# Designing a minibinder against a Bacillota cupin protein

A phenylalanine sits on a loop of the target, a cupin domain-containing protein from Bacillota, close to a stretch of leucine, histidine and proline. The starting design, a helical minibinder of 76 residues, lay across this patch. All structures and binding outcomes described here were computed, not measured.

Target sequence: MKVVKRRQLEGQENLQPLRILISGKNNEKNDCLAGLAFLYPGQRIPSSGFLLHPTEEFLYVKSGTIRIETHKEWDVAEEGDLILMPPCEPHFNVNISDKQAELLWCRSSA

Starting binder sequence: SEAEVFESIKEFVNLQVEFKEEKNVDTSKFSKQLEKAQNEEGSIAELLKLTEDLRKSLPSKIKKDFYIYLAEKQGF

The two are predicted to dock like this:
């Protein structure tokens, strides 16, 4: 069992969207990668273009309001909403609220 | 824009090829598709198909290594 203490990551939040990798490189039993992301008001991830990843990803909006856009569609997720992103689907996220957004992200690694 | 989508998928293809080459995984069976992508030919759908085929061809031993590599390249 591993607990990642949020207070140990404070002070790193101001450099980039804070990301916590729960699964280590040497942990053969882990079937996911997970972490947190923080977006300033108006911040887009990625800053240009689209992200792709080879496995399913879900996002939980802990705070803020996120616009998610793919190559085919867009939607808005509010506090408490879940987003499921299929493998290899091009997308980007924008914090469209006037406060810092916080997301929990998890990608399958199986 | 469609151009940004195409370029983003092409970059993702390139990351997969780069990783496979680093791990000595043969990509020669994709040579024609890769050349087509580099020449910016074909559709977004065809490029997404190439992305899926490259993903499926990744040896299971190194899949987790690729997922971490990708997250790091994306700034996570």
């Amino acid at each position: 069992m591993k607990v990642v203490k949020r207070r140990q990551l404070e002070g790193q939040e101001n450099l980039q969207p804070l990301r916590i990798l729960i699964s280590g490189k040497n942990n053969e039993k882990n079937d996911c990668l997970a972490g947190l992301a923080f977006l300033y008001p108006g911040q887009r991830i990625p800053s240009s273009g689209f992200l792709l990843h080879p496995t399913e990803e879900f996002l939980y909006v802990k705070s803020g309001t996120i616009r998610i856009e793919t190559h085919k569609e867009w939607d808005v997720a509010e506090e408490g909403d879940l987003i499921l992103m299929p493998p290899c689907e091009p997308h980007f996220n924008v914090n469209i609220s006037d406060k810092q957004a916080e997301l929990l992200w998890c990608r399958s690694s199986a | 824009s469609e151009a940004e989508v195409f370029e983003s998928i092409k970059e993702f293809v390139n990351l997969q090829v780069e990783f496979k080459e680093e791990k000595n995984v043969d990509t020669s069976k994709f040579s024609k598709q890769l050349e087509k992508a580099q020449n910016e030919e074909g559709s977004i759908a065809e490029l997404l198909k190439l992305t899926e085929d490259l993903r499926k061809s990744l040896p299971s031993k190194i899949k987790k290594d690729f997922y971490i590599y990708l997250a790091e390249k994306q700034g996570f």

The binder's helix 1 covered target Phe50, Leu52 and Pro90, while helix 3 met target His71 and Cys88. Helix 4 ran past target Pro54 toward Lys25 and Asp31, and the tail reached Trp105 and Arg107. Each round was built on and compared with the reference, the leading design at that point.

## Round 1: Glu4Arg and Phe76Tyr

With Glu4Arg and Phe76Tyr, the binder was predicted to hold the target about as firmly, and the reference stayed. Binder Arg4 only grazed target Phe50, where the glutamate had rested. Tyr76 kept the phenylalanine's partners, reached target Leu18 and Ile20, and hydrogen-bonded to Arg107. Gains and losses may have cancelled.

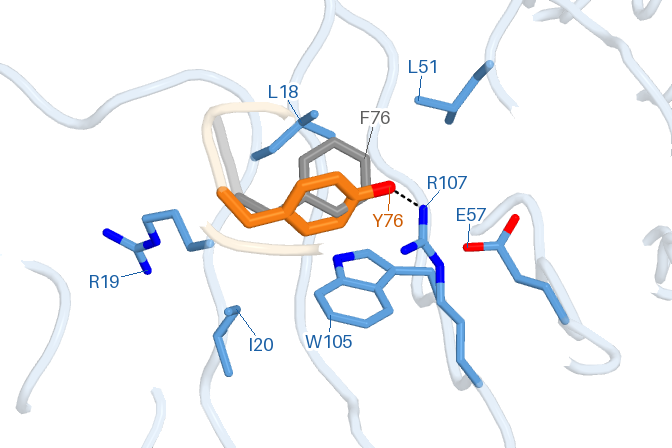
Phe76Tyr near target Leu18, Ile20, Trp105 and Arg107, with the old side chain gray, the new one orange and target residues blue. Throughout, dashed lines are the polar contacts of just the one model drawn; the text goes by what most predictions agree on, which may be fewer bonds.

## Round 2: Lys64Ser and Gly75Asn

Introduced into this binder, Lys64Ser and Gly75Asn were a neutral change for predicted binding and were not kept. Binder Lys64 had formed a salt bridge with target Asp31 and hydrogen bonds to the backbone of Glu28 and Asn30, all lost with the short serine. Position 75 remained free of the target. The contacts do not explain why the loss cost so little.

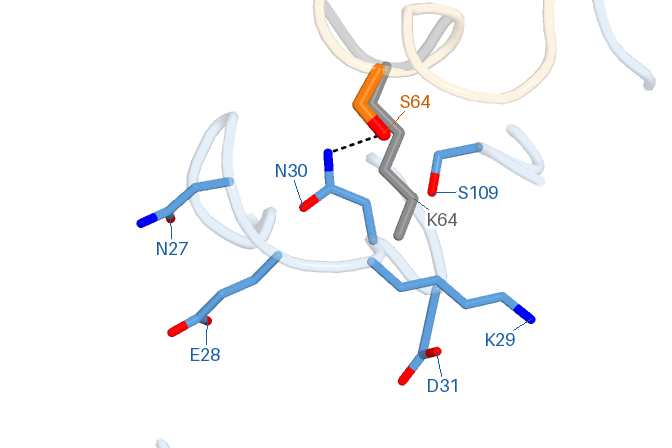
Lys64Ser near target Glu28, Asn30 and Asp31.

## Round 3: Ser1Asp and Gly75Ala

Adding Ser1Asp and Gly75Ala made the modelled binding tighter, and this design became the reference. Binder Asp1 made no lasting contact, but Ala75 set its methyl group against target Pro17, and Glu4 gained a hydrogen bond to the backbone of target Gly49. Binder Phe76 left target Arg107 for a hydrophobic cluster including Ala37, Ile45 and Leu103. Alanine may have steadied the tail and aspartate the start of helix 1, though neither was tested alone.

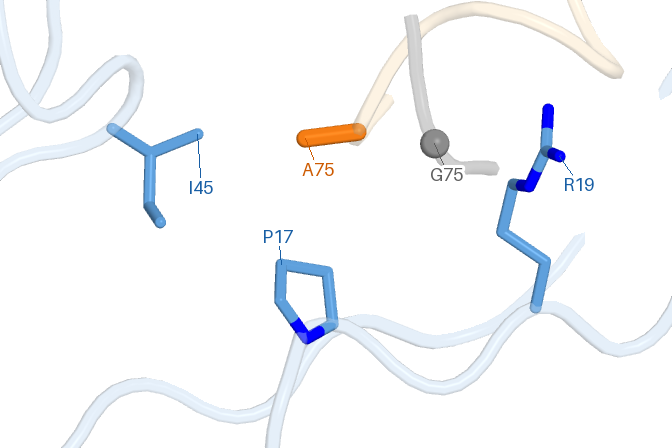
Gly75Ala near target Pro17, Arg19 and Ile45.

## Round 4: Thr51Ile and Lys64Ser

The verdict on Thr51Ile and Lys64Ser was reduced predicted binding, so both were dropped. Binder Ile51 touched target Cys88 as threonine had, while Ser64 again gave up the bonds to target Asn30 and Asp31. Lys64Ser had been tolerated in round 2, which cast some suspicion on the isoleucine, although the reference had since changed.

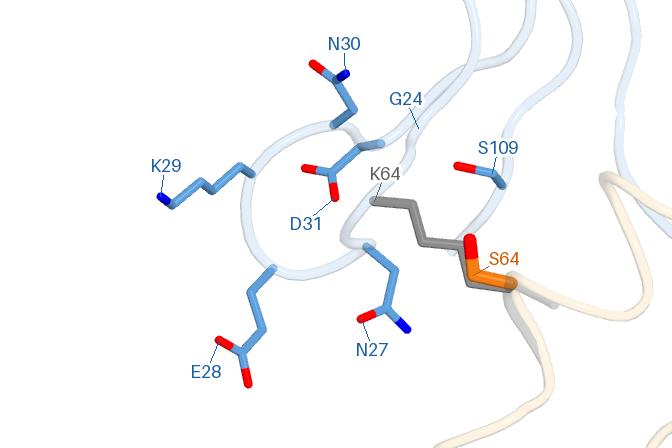
Lys64Ser near target Asn30, Asp31 and Ser109.

## Round 5: Ser8Val and Lys64Val

With Ser8Val and Lys64Val, the binder was predicted to hold far less firmly, and the pair was discarded. No reliable complex emerged. Binder Ser8 had hydrogen-bonded to the backbone of target Phe50, and Lys64 had paired with target Asp31. Valine can do neither, and its branched side chain may also have crowded Phe50.

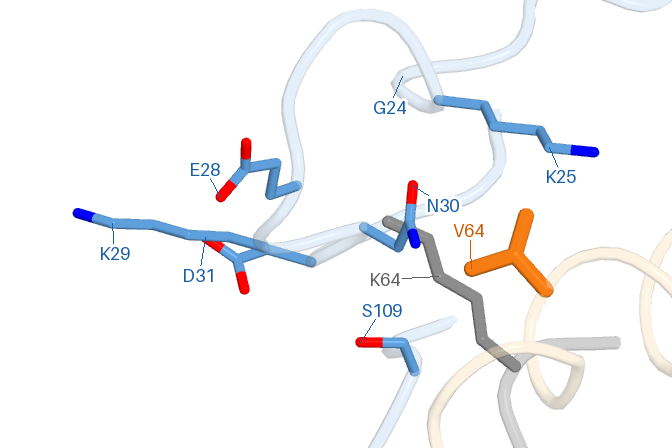
Lys64Val near target Glu28, Asn30 and Asp31.

## Round 6: Phe66Tyr and Lys73Pro

Phe66Tyr and Lys73Pro proved a setback for computed binding and were left behind. Binder Phe66 had leaned on target Pro54, which the tyrosine merely brushed, and binder Arg55 lost Pro54 too. Position 73 had no stable partner before or after, but proline lacks a backbone NH and may have disturbed the end of helix 4.

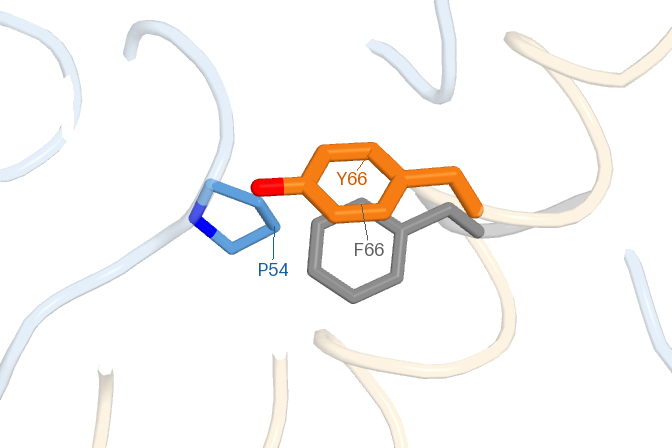
Phe66Tyr beside target Pro54, with the old binder superimposed on the new pose.

## Round 7: Ile44Phe and Lys64Ser

Adding Ile44Phe and Lys64Ser weakened predicted binding, and the reference stood. The larger ring at binder position 44 gained nothing, losing even the isoleucine's faint touch on target His71. Ser64 once more let go of target Asn30 and Asp31. Either substitution could have been responsible.

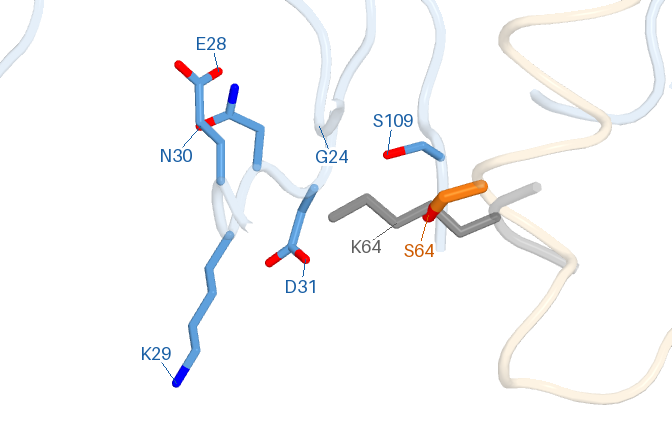
Lys64Ser near target Gly24, Asn30 and Asp31.

## Round 8: Leu48Glu and Thr51Ile

For Leu48Glu and Thr51Ile, the computed verdict was reduced binding, and neither was retained. Binder Leu48 had covered target His71 and Pro90; glutamate offered only a hydrogen bond to the histidine. Ile51 stayed on target Cys88. A charged group was probably a poor exchange for nonpolar cover over a proline ring.

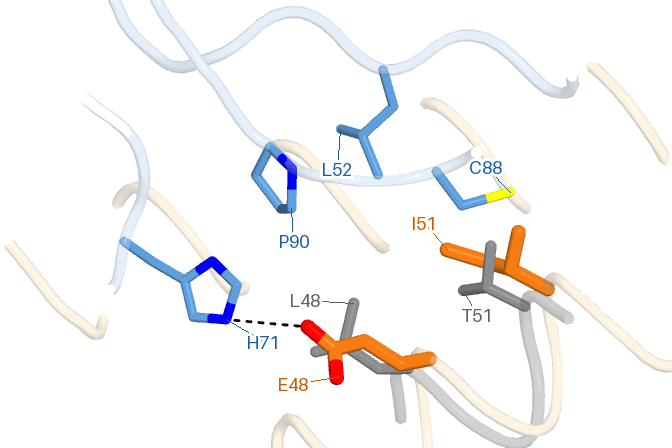
Leu48Glu and Thr51Ile near target Leu52, His71, Cys88 and Pro90.

## Round 9: Gln74Trp and Phe76His

With Gln74Trp and Phe76His, the modelled binder held the target less firmly and was set aside. Binder Trp74 lay against target Leu51 but forfeited the glutamine's hydrogen bond to the Leu52 backbone. His76 left the hydrophobic cluster and just skimmed target Gln16, perhaps because imidazole was too polar for that surface.

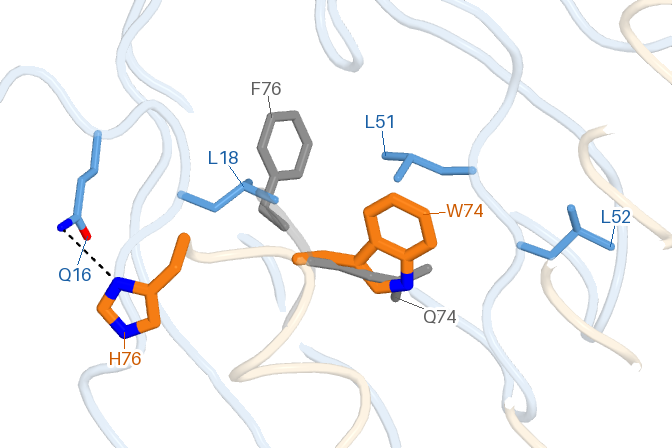
Gln74Trp and Phe76His near target Gln16, Leu51 and Leu52, with the old binder superimposed on the new pose.

## Round 10: Gln74Leu and Phe76Leu

Introduced together, Gln74Leu and Phe76Leu were a setback for predicted binding and went no further. Binder Leu74 also traded the backbone hydrogen bond for contact with target Leu51. Leu76 kept target Ala37, Leu59 and Trp105 and found Leu18, but lost Pro17, Ile45 and Leu103. Hydrophobicity alone apparently could not replace the amide and aromatic ring together.

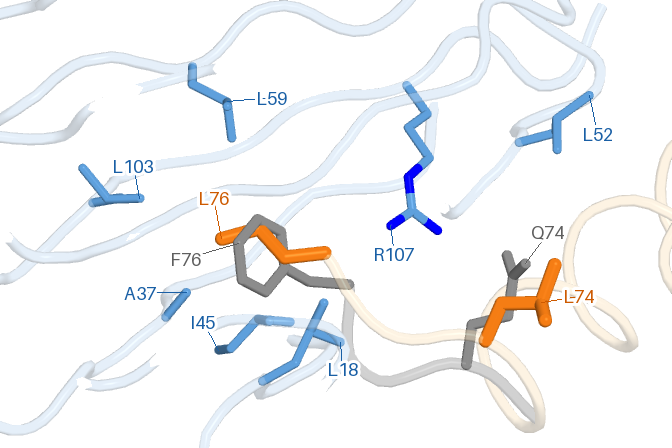
Gln74Leu and Phe76Leu near target Leu18, Ala37, Leu52 and Leu59.

## Round 11: Val5Ala and Leu48Tyr

Adding Val5Ala and Leu48Tyr made the expected binding much weaker, so the reference was unchanged. The binder could not be placed with confidence. Its Val5 and Leu48 had shared target His71 and Pro90, with Val5 also touching Phe50. Shrinking one and enlarging the other plausibly spoiled a close fit.

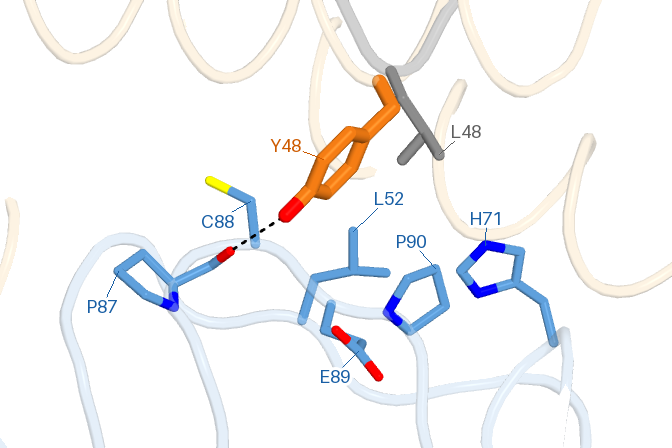
Leu48Tyr near target Leu52, His71 and Pro90.

## Round 12: Glu4Ser and Lys73Gln

The verdict on Glu4Ser and Lys73Gln was essentially unchanged predicted binding, and they were not adopted. Binder Ser4 lost the hydrogen bond to target Gly49, and Gln73 stayed clear of the target. Binder Phe76 also slipped off target Ala37, Ile45 and Leu103, suggesting that neither the bond nor these tail contacts were essential.

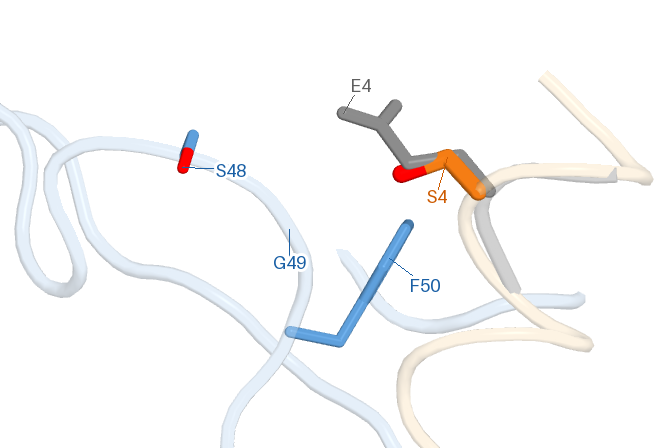
Glu4Ser near target Ser48, Gly49 and Phe50.

## Round 13: Ile9Leu and Thr51Ile

With Ile9Leu and Thr51Ile, the predicted hold was less firm, and both were rejected. Binder Ile9 had fitted against target Leu52 and Pro90, which leucine hardly reached, while Ile51 moved from target Cys88 to Leu52. Since leucine and isoleucine are isomers, shape may have mattered at position 9, though Thr51Ile clouded the comparison.

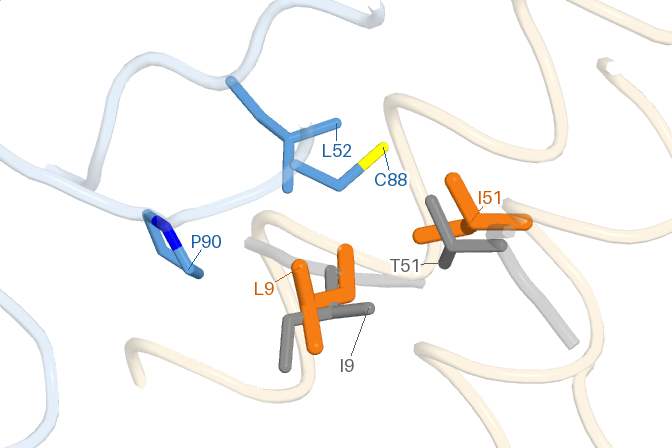
Ile9Leu and Thr51Ile near target Leu52, Cys88 and Pro90.

## Round 14: Glu4Arg and Val5Phe

Glu4Arg and Val5Phe were a severe setback for modelled binding and were abandoned. The calculation yielded no trustworthy arrangement. Arginine at binder position 4 had been tolerated in round 1, making Phe5 the likelier cause. Its ring probably could not fit where valine had nestled among target Phe50, His71 and Pro90.

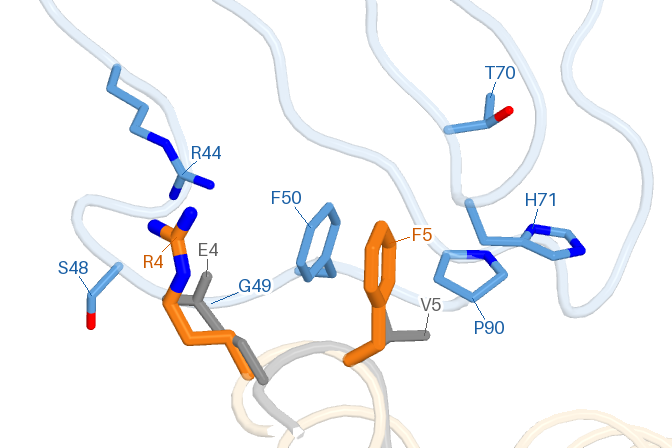
Glu4Arg and Val5Phe near target Gly49, Phe50, His71 and Pro90.

## Round 15: Phe12Trp and Glu72Phe

Adding Phe12Trp and Glu72Phe led to weaker predicted binding, and the reference remained. Binder Trp12 met the same target residues as phenylalanine: Leu52, His53 and Pro54. Phe72 touched target Ile20 but gave up the salt bridge with Lys25 and a backbone hydrogen bond to Arg19. Those losses or the bulkier indole could account for the decline.

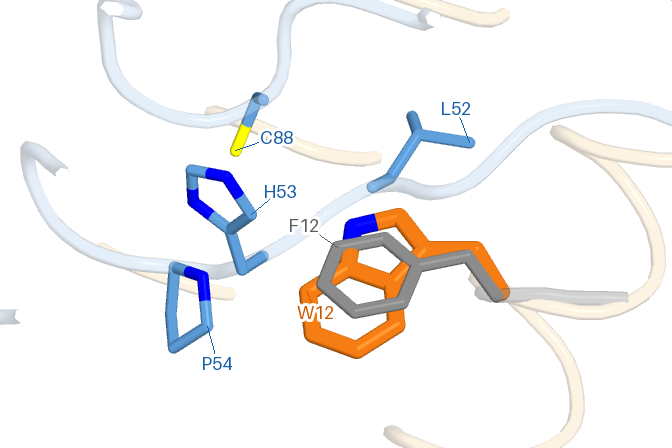
Phe12Trp near target Leu52, His53 and Pro54.

## Round 16: Ala71Thr and Ala75Arg

The computed verdict on Ala71Thr and Ala75Arg was about the same binding, so neither was carried forward. Binder Thr71 settled against target Leu33, which alanine had only approached, while Arg75 left target Pro17. One small contact seemed to replace another.

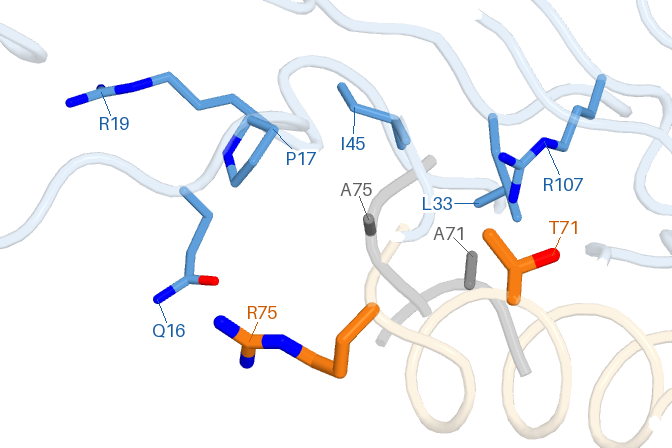
Ala71Thr and Ala75Arg near target Gln16, Pro17 and Leu33.

## Round 17: Phe12Ile and Lys73Asp

With Phe12Ile and Lys73Asp, the binder was expected to hold less firmly, and the pair was dropped. Binder Ile12 retained target Leu52 but no longer spanned His53 and Pro54, and binder Phe66 also lost Pro54. Asp73 found no partner. Reduced cover over the proline was a plausible cause.

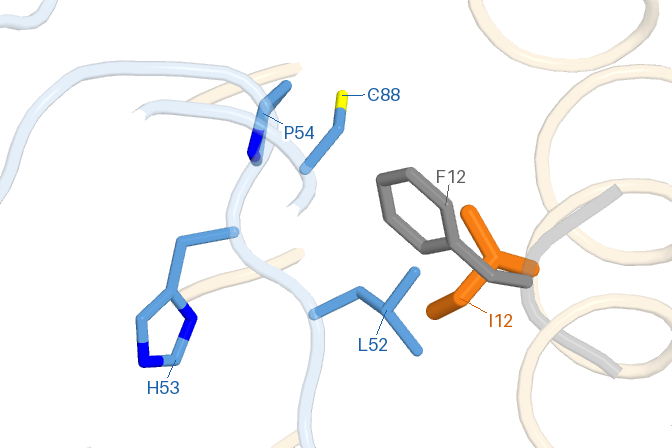
Phe12Ile near target Leu52, His53 and Pro54.

## Round 18: Ser8Ile and Ala75Trp

Introduced into this binder, Ser8Ile and Ala75Trp were a major setback for predicted binding and were not kept. No dependable pose was found. Binder position 75, beside target Pro17, had accepted a long arginine, so suspicion fell on position 8. As in round 5, a branched hydrophobe had replaced the hydroxyl bonded to the backbone of target Phe50.

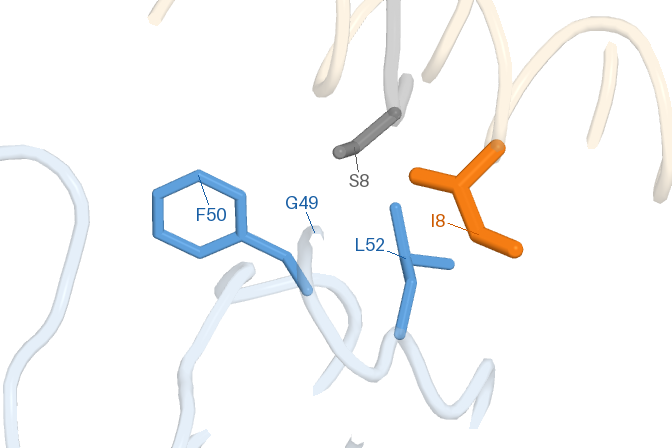
Ser8Ile near target Gly49, Phe50 and Leu52.

## Round 19: Lys63Ile and Ile68Lys

Adding Lys63Ile and Ile68Lys made predicted binding far tighter, and this design became the reference. Binder Lys63 had lacked a stable partner, whereas isoleucine nestled against target Thr55, Ser109 and Ala110. Ile68 had only grazed target Gly24, Lys25 and Leu33, and the lysine stood clear.

The pose shifted: binder Tyr67 left target Ser109, reached Leu33 and His53, and hydrogen-bonded to the Thr55 backbone, while binder Gln74 lost its bond to target Leu52. Moving a hydrophobic side chain along helix 4 seemingly seated it better, though the two substitutions were never separated.

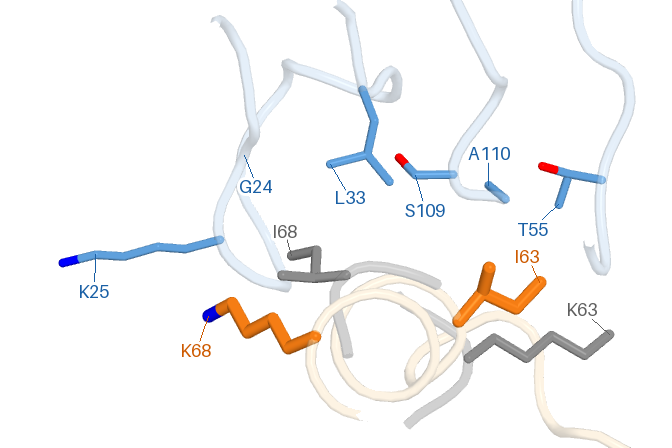
Lys63Ile and Ile68Lys near target Lys25, Leu33, Thr55, Ser109 and Ala110.

## What this target wants from a binder

The best design carried Ser1Asp, Lys63Ile, Ile68Lys and Gly75Ala. It had a confidently modelled interface and far stronger predicted binding than the start.

Final binder sequence: DEAEVFESIKEFVNLQVEFKEEKNVDTSKFSKQLEKAQNEEGSIAELLKLTEDLRKSLPSKIIKDFYKYLAEKQAF

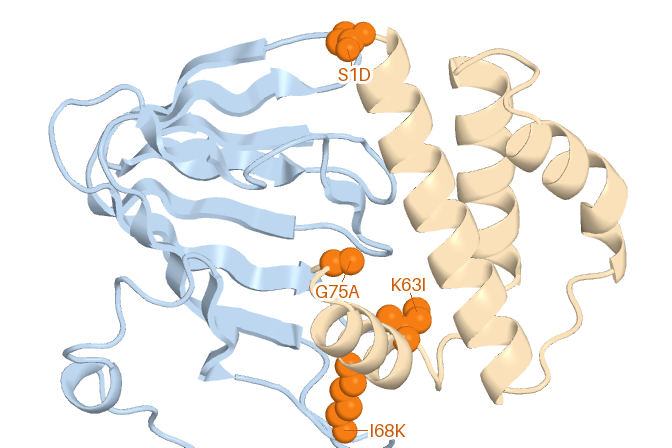
The whole final complex, with the target pale blue, the binder pale orange and side chains that differ from the start as orange spheres.

Because substitutions came in pairs, preferences at single positions are inferences. Around target Phe50, Leu52, His71 and Pro90, the predictions favor a close fit: a small hydroxyl at binder position 8 for the Phe50 backbone, with aliphatic Val5, Ile9 and Leu48. Every design that altered position 5 or 8 lost a reliable pose.

Around target Pro54, they favor cover from binder Phe12, Phe66, Tyr67 and Leu70, with Arg55 bonding to its backbone and Thr51 beside target Cys88. Further along, they favor hydrophobic Ile63 against target Thr55, Ser109 and Ala110, paired with polar Lys68 off the interface. Binder Lys64 suits target Asp31, though it was once lost without penalty. The tail seems to prefer an aromatic residue at position 76, whose partners varied, while positions 4 and 75 tolerated some variety.

The predictions argue against branched hydrophobes at binder position 8, resizing position 5, and charge or bulk at 48. More tentatively, they disfavor isoleucine at 51, replacing Phe12 or Gln74, and proline within helix 4.